# Designing a minibinder along the edge of a beta sandwich

The surface this binder covers is an exposed beta strand, the hydrophobic side chains beside it and a nearby N-terminal loop. It belongs to an LtfC/p132/Gp6 beta-sandwich domain-containing protein from Priunavirus. The 69-residue minibinder pairs its third strand with that edge, while its fourth strand follows the target's N-terminus.

Target sequence: MIENRVLDLSVDSKIAFAYVLKFQDVSVDPQGNTTTTDIDITGATFKSSIKDSLDDDGRLITDIDIRVATPNAGIATMTITKDKVDILEKAAVKDREKYNPRIRFVGYYDVIMTMPNKTPIRILEGKVYINDGVTG

Starting binder: DDRLRLTFYDDFDGKPRTVDIDPADFPAPSFVVIVIIRYRDDGRVRISVYDFRIDFDDDGRARVRRLRR

Every structure and binding outcome here comes from computation, with no experiment behind it. Each candidate adds mutations to the running best, initially the starting binder. Residues belong to the binder unless labelled as the target's.

## The N-terminal loop and the strand beside it

Candidate 1 makes D11Y, R44Y and S48A. D11 and S48 graze target M1, and R44 grazes target E3. It would seem that these mutations leave predicted affinity lower. The binder docks differently, with Y11 against target E3 and N4 and Y44 against target M1. The added rings may favor a poorer arrangement.

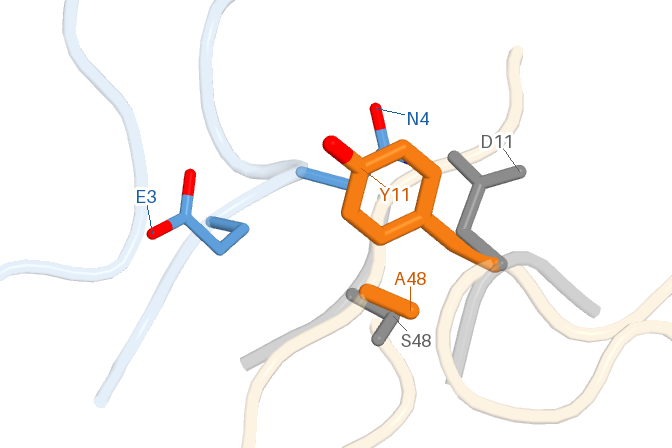
D11Y and S48A near target E3 and N4, with the old binder overlaid on the new pose, old side chains gray, new ones orange and target residues blue. Throughout, dashed lines are the polar contacts of just the one model drawn; the text counts only contacts that most of the models share.

Candidate 2 combines D25R, V35Y and R46L. D25 has little contact, V35 nestles against target L7, Y19 and L21, and R46 forms a salt bridge with target E3. Predicted binding worsens. R25 reaches target A69, Y35 keeps valine's partners, and L46 loses steady contact as R44 takes over the salt bridge. Tyrosine may add bulk without improving the fit.

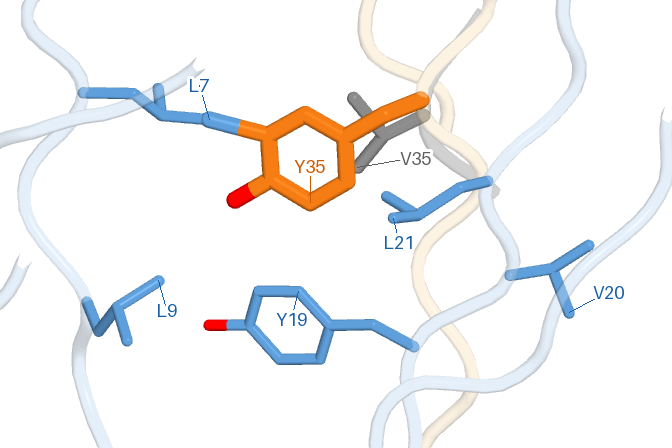
V35Y among target L7, L9, Y19, V20 and L21.

Candidate 3 brings R17W, P27L and R40V. Both arginines are peripheral, while P27 rests on target A16 and T79. Once these mutations are made, the modelled interaction is severely undermined. No reliable placement emerges, so contacts cannot explain why, though proline's rigidity may help shape its loop.

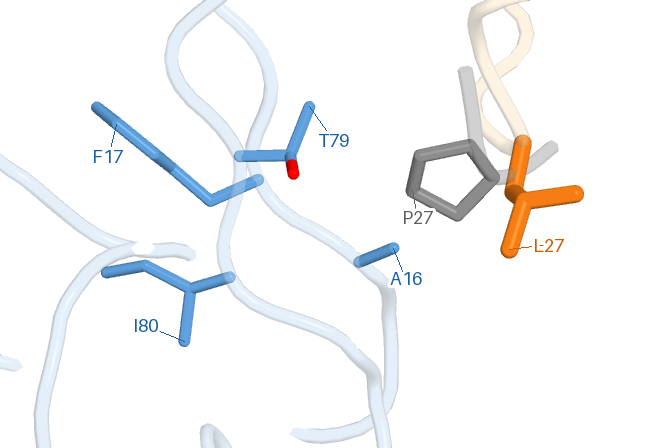
P27L beside target A16, F17, T79 and I80.

Candidate 4 carries F31L, I47M and S48P. F31 touches target D12, I47 lies against target I2 and R5, and S48 skims target M1. Predicted affinity ends up far lower. L31 makes only faint contact, and M47 moves to target I121 and I123, losing the backbone hydrogen bond to target I2. Proline may distort the fourth strand.

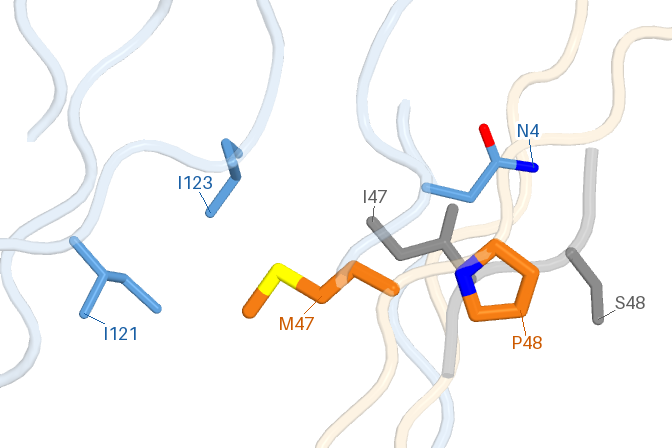
I47M and S48P with target N4, I121 and I123, the old binder overlaid on the new pose.

## Along the paired strands

Candidate 5 introduces I34Y, D41Y and I47H. I34 brushes target V20, D41 brushes target V26 and V28, and I47 pairs with target I2. Computed binding worsens sharply. The binder shifts, and Y34 takes the backbone bonds to target V20 and K22 that belonged to V35. This suggests that the strand slips out of register, perhaps to bury the new ring.

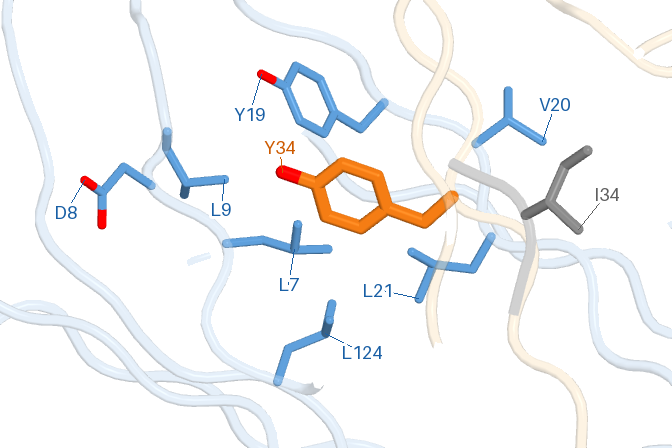
I34Y among target L7, L9, Y19, L21 and L124, the old binder overlaid on the new pose.

Candidate 6 makes I36P and Y39P. I36 touches target Q24, while Y39 contacts target F23 and I39 and pairs with the backbone of target Q24 and V26. With both prolines in place, the predicted interaction is badly weakened, and the docking is uncertain. Proline has no amide hydrogen to donate, so it probably disrupts strand pairing.

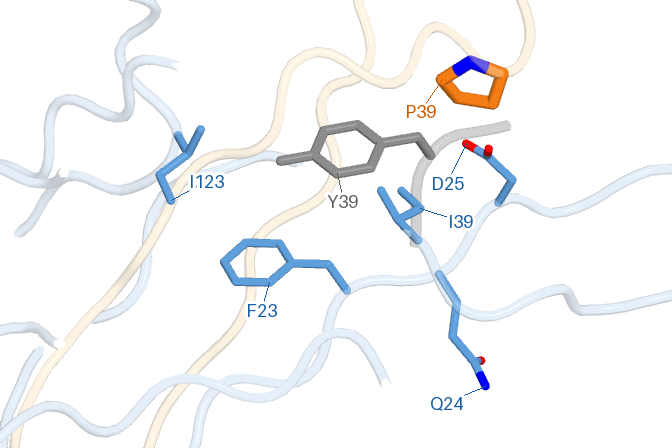
Y39P near target F23, Q24 and I39, the variant overlaid on the earlier pose.

Candidate 7 pairs D11M with I36Y, replacing a faint contact with target M1 and a firmer one with target Q24. It would seem that this leaves predicted affinity much lower. There is no dependable structure to reveal the cause.

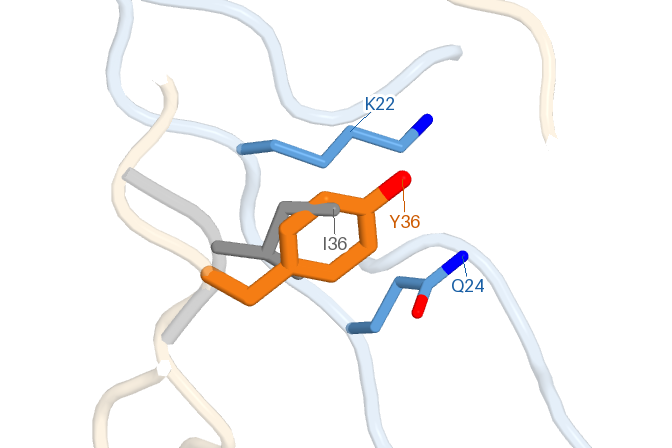
I36Y beside target K22 and Q24.

Candidate 8 combines V33A, I34V and R40V. V33 pairs with target A18 and V20 and touches target Y19, while I34 and R40 only skim the surface. Predicted binding improves, and this becomes the running best. A33 keeps valine's contacts, V40 settles on target V26, and D41 gains hydrogen bonds to the backbone of target V26 and V28. The longer pairing plausibly outweighs lost contacts with target T70 and F23, though no single mutation can be credited.

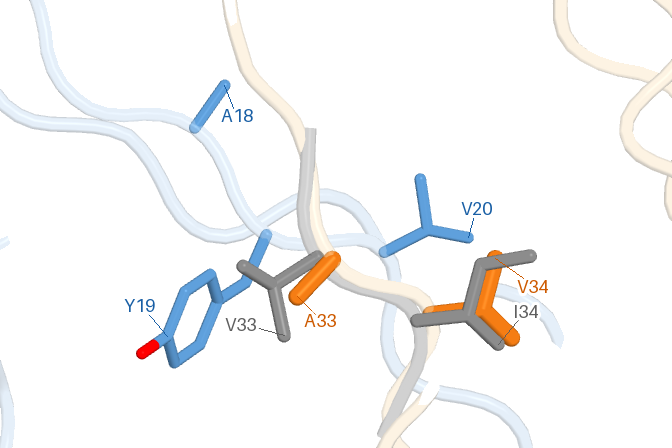
V33A and I34V along target A18, Y19 and V20.

Candidate 9 adds V32M and A33M to that design. V32 lightly touches target A18 and V20, and A33 bonds to the backbone of both. Once the methionines are in, the modelled interaction is undermined. M32 leans on target V20, but M33 lacks the bond to target A18. Long side chains may loosen this end of the pairing.

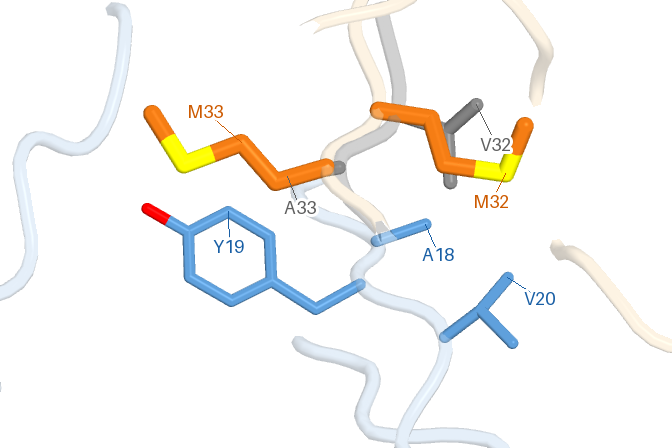
A33M and V32M along target A18, Y19 and V20.

Candidate 10 makes I21L, V40W and I47L, at residues touching target V20, V26 and R5, respectively. Predicted affinity comes out lower. The binder shifts, taking L21 to target K22 and L47 to target I123, while W40 finds no lasting partner. Tryptophan may be too large for valine's place.

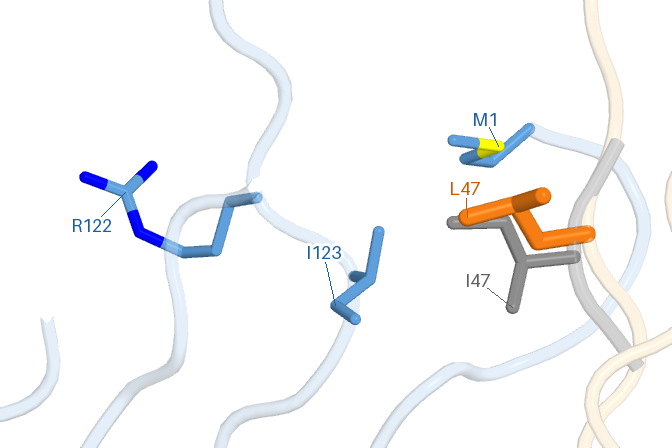
I47L with target M1, R122 and I123, the old binder overlaid on the new pose.

Candidate 11 carries V34G and V40L. V34 grazes target V20, and V40 rests on target V26. Modelled binding worsens greatly. Both contacts persist, so they do not explain the drop. Glycine's flexibility could destabilize the strand, whereas beta-branched valine favors an extended backbone.

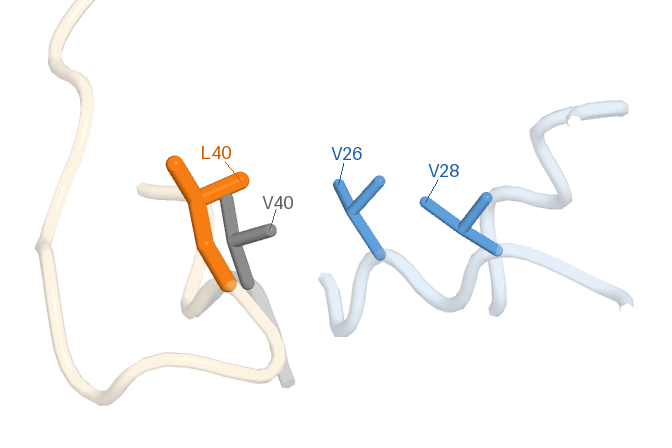
V40L beside target V26 and V28.

## The loops flanking the binder's third strand

Candidate 12 introduces L6E, F26Y and R38F. L6 brushes target V20, F26 covers target A18, V20 and T77, and R38 hydrogen-bonds to target Q24. With these mutations, the predicted interaction is greatly weakened, and the binder cannot be placed reliably. Polar groups in hydrophobic surroundings, or the loss of arginine's hydrogen bond, might be responsible.

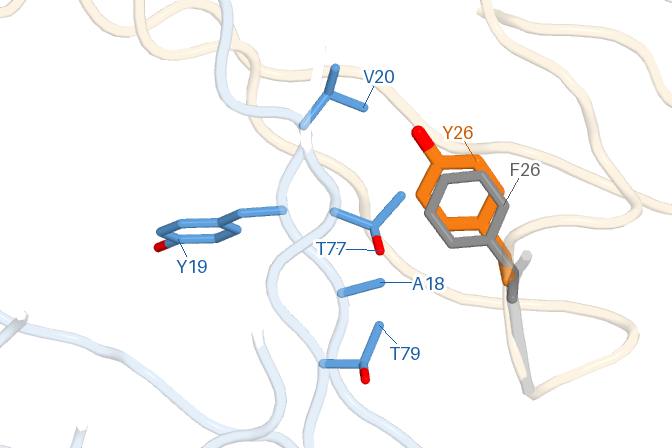
F26Y near target A18, V20, T77 and T79.

Candidate 13 makes P29I and D41S. P29 scarcely reaches target A18, while D41 bonds to the backbone of target V26 and V28. It would seem that the pair leaves predicted affinity higher, and both mutations join the running best. I29 lies against target A16 and A18, S41 keeps both bonds, and F31 gains contact with target I15. Covering two small hydrophobic residues with isoleucine is a plausible benefit, although serine may contribute too.

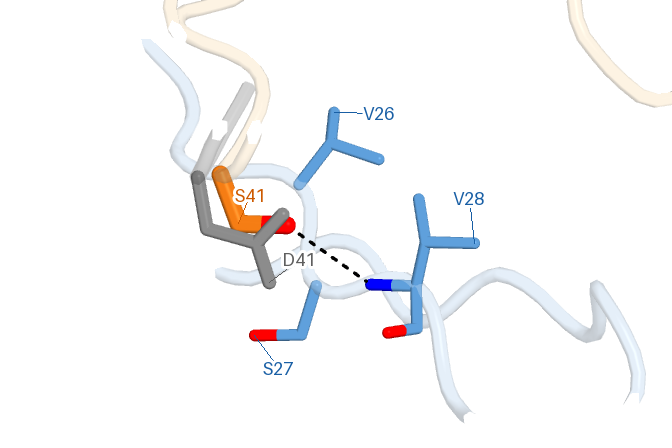
D41S beside target V26, S27 and V28.

## Side chains on the third and fourth strands

Candidate 14 adds R38Q and S48N. R38 bonds to target Q24 and leans on target V26, while S48 grazes target M1. Predicted binding worsens steeply. Q38 retains both contacts and N48 has no steady partner. Farther away, F12 leaves target V26 and T36, and F26 leaves target T79. Those losses may matter, but the local contacts offer little explanation.

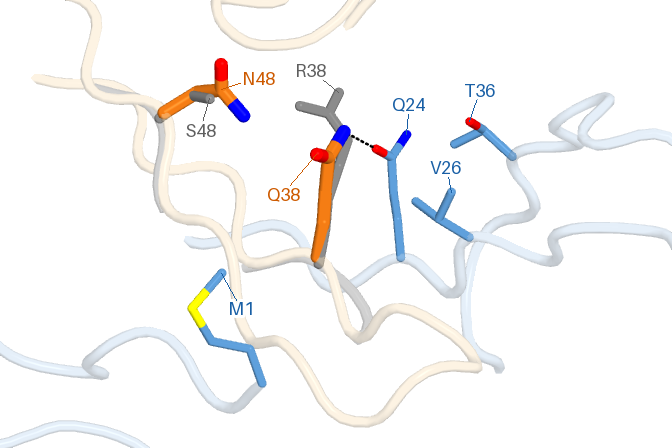
R38Q and S48N with target M1, Q24, V26 and T36.

Candidate 15 combines V35K, R38I and S48A. V35 occupies the patch of target L7, Y19 and L21, R38 bonds to target Q24, and S48 is marginal. Once these are made, the computed interaction is severely undermined. K35 loses both leucine contacts and the backbone bond to target K22, and I38 cannot replace arginine's hydrogen bond. A charge probably suits this oily patch poorly.

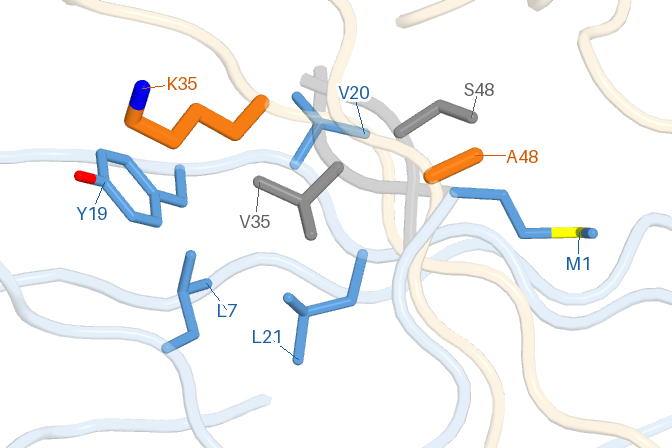
V35K and S48A with target M1, L7, Y19 and L21.

Candidate 16 brings A28W, V32L and V35W. A28 skims target A16, V32 now touches target A18 and Y19, and V35 sits in its hydrophobic patch. Predicted affinity falls far lower. W35 additionally reaches target L9 and L124, but L32 loosens, and F12, F26 and F31 each lose a contact. The large ring may gain local packing at the expense of the wider fit.

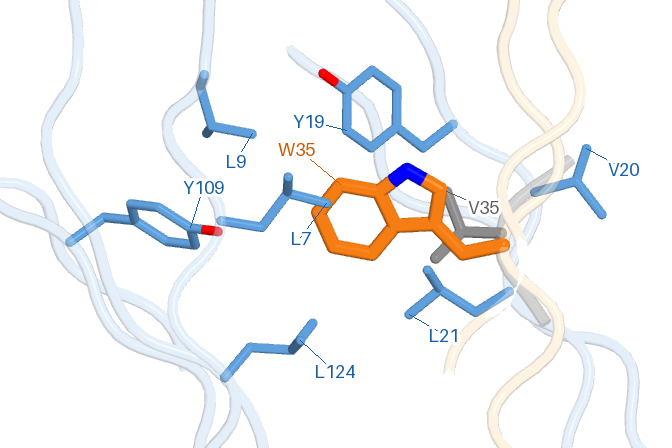
V35W among target L7, L9, Y19, L21 and L124.

Candidate 17 makes I29T and I47H. I29 covers target A16 and A18, and I47 contacts target I2, R5 and L7. Binding is predicted to worsen greatly. The binder shifts, T29 disengages, and H47 sits against target R5 and I123 without the backbone bond to target I2. More polar side chains probably hold these sites less well.

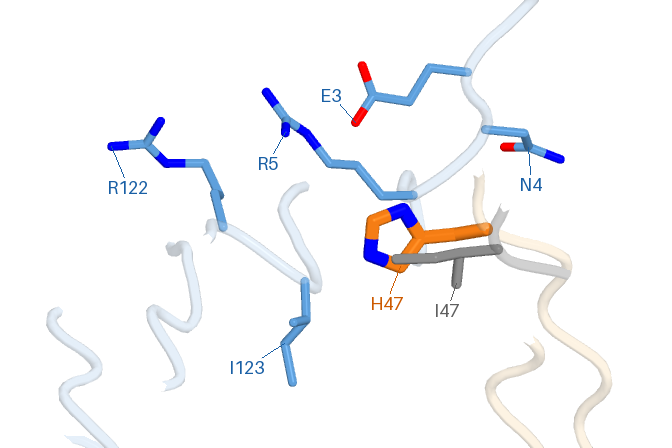
I47H near target E3, N4, R5 and I123, the old binder overlaid on the new pose.

Candidate 18 carries F12Y, R44Y and V45F. F12 touches target M1, V26 and T36, R44 grazes target E3, and V45 pairs with target N4. With these mutations, the modelled interaction weakens. Y12 loses target M1, Y44 has no stable contact, and F45 trades its backbone bond for packing against target R5 and I123. The ring may draw the fourth strand out of its pairing.

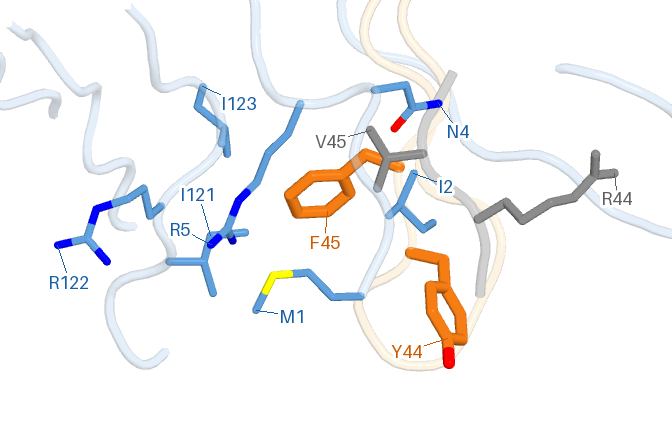
V45F and R44Y near target M1, N4, R5 and I123.

## What this target wants from a binder

The best design overall is candidate 13, which carries P29I, V33A, I34V, R40V and D41S. It is predicted to bind far better than the starting binder, with a confidently modelled interface.

Final binder: DDRLRLTFYDDFDGKPRTVDIDPADFPAISFVAVVIIRYVSDGRVRISVYDFRIDFDDDGRARVRRLRR

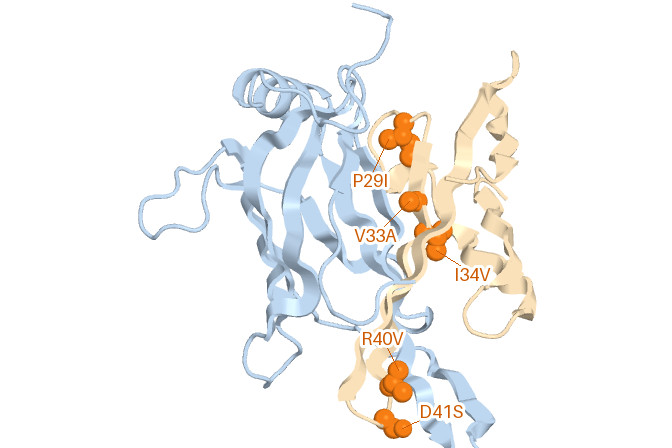
The whole final complex, with the target pale blue, the binder pale orange and side chains that differ from the start as orange spheres.

The predictions favor a long, unbroken strand pairing, in which binder positions 33, 35, 37, 39 and 41 bond to the target backbone from A18 to V28. Side chains along it do best at a modest size: alanine at 33, valine at 34 and 40, and valine at 35 against target L7, Y19 and L21. The best design also retains I36, I37 and Y39 for packing, and R38 for its hydrogen bond to target Q24.

Around that strand, the predictions favor hydrophobic cover from F12, F26, P27 and I29, with beta-branched V45 and I47 holding the target's N-terminal loop. They disfavor proline or glycine within the pairing strands, charge or aromatic bulk at 35, and replacements for I47. Because every candidate changes several residues, these preferences are inferred from combinations. Across them, extra contacts from a larger side chain tend not to pay when the backbone pairing or surrounding fit gives way.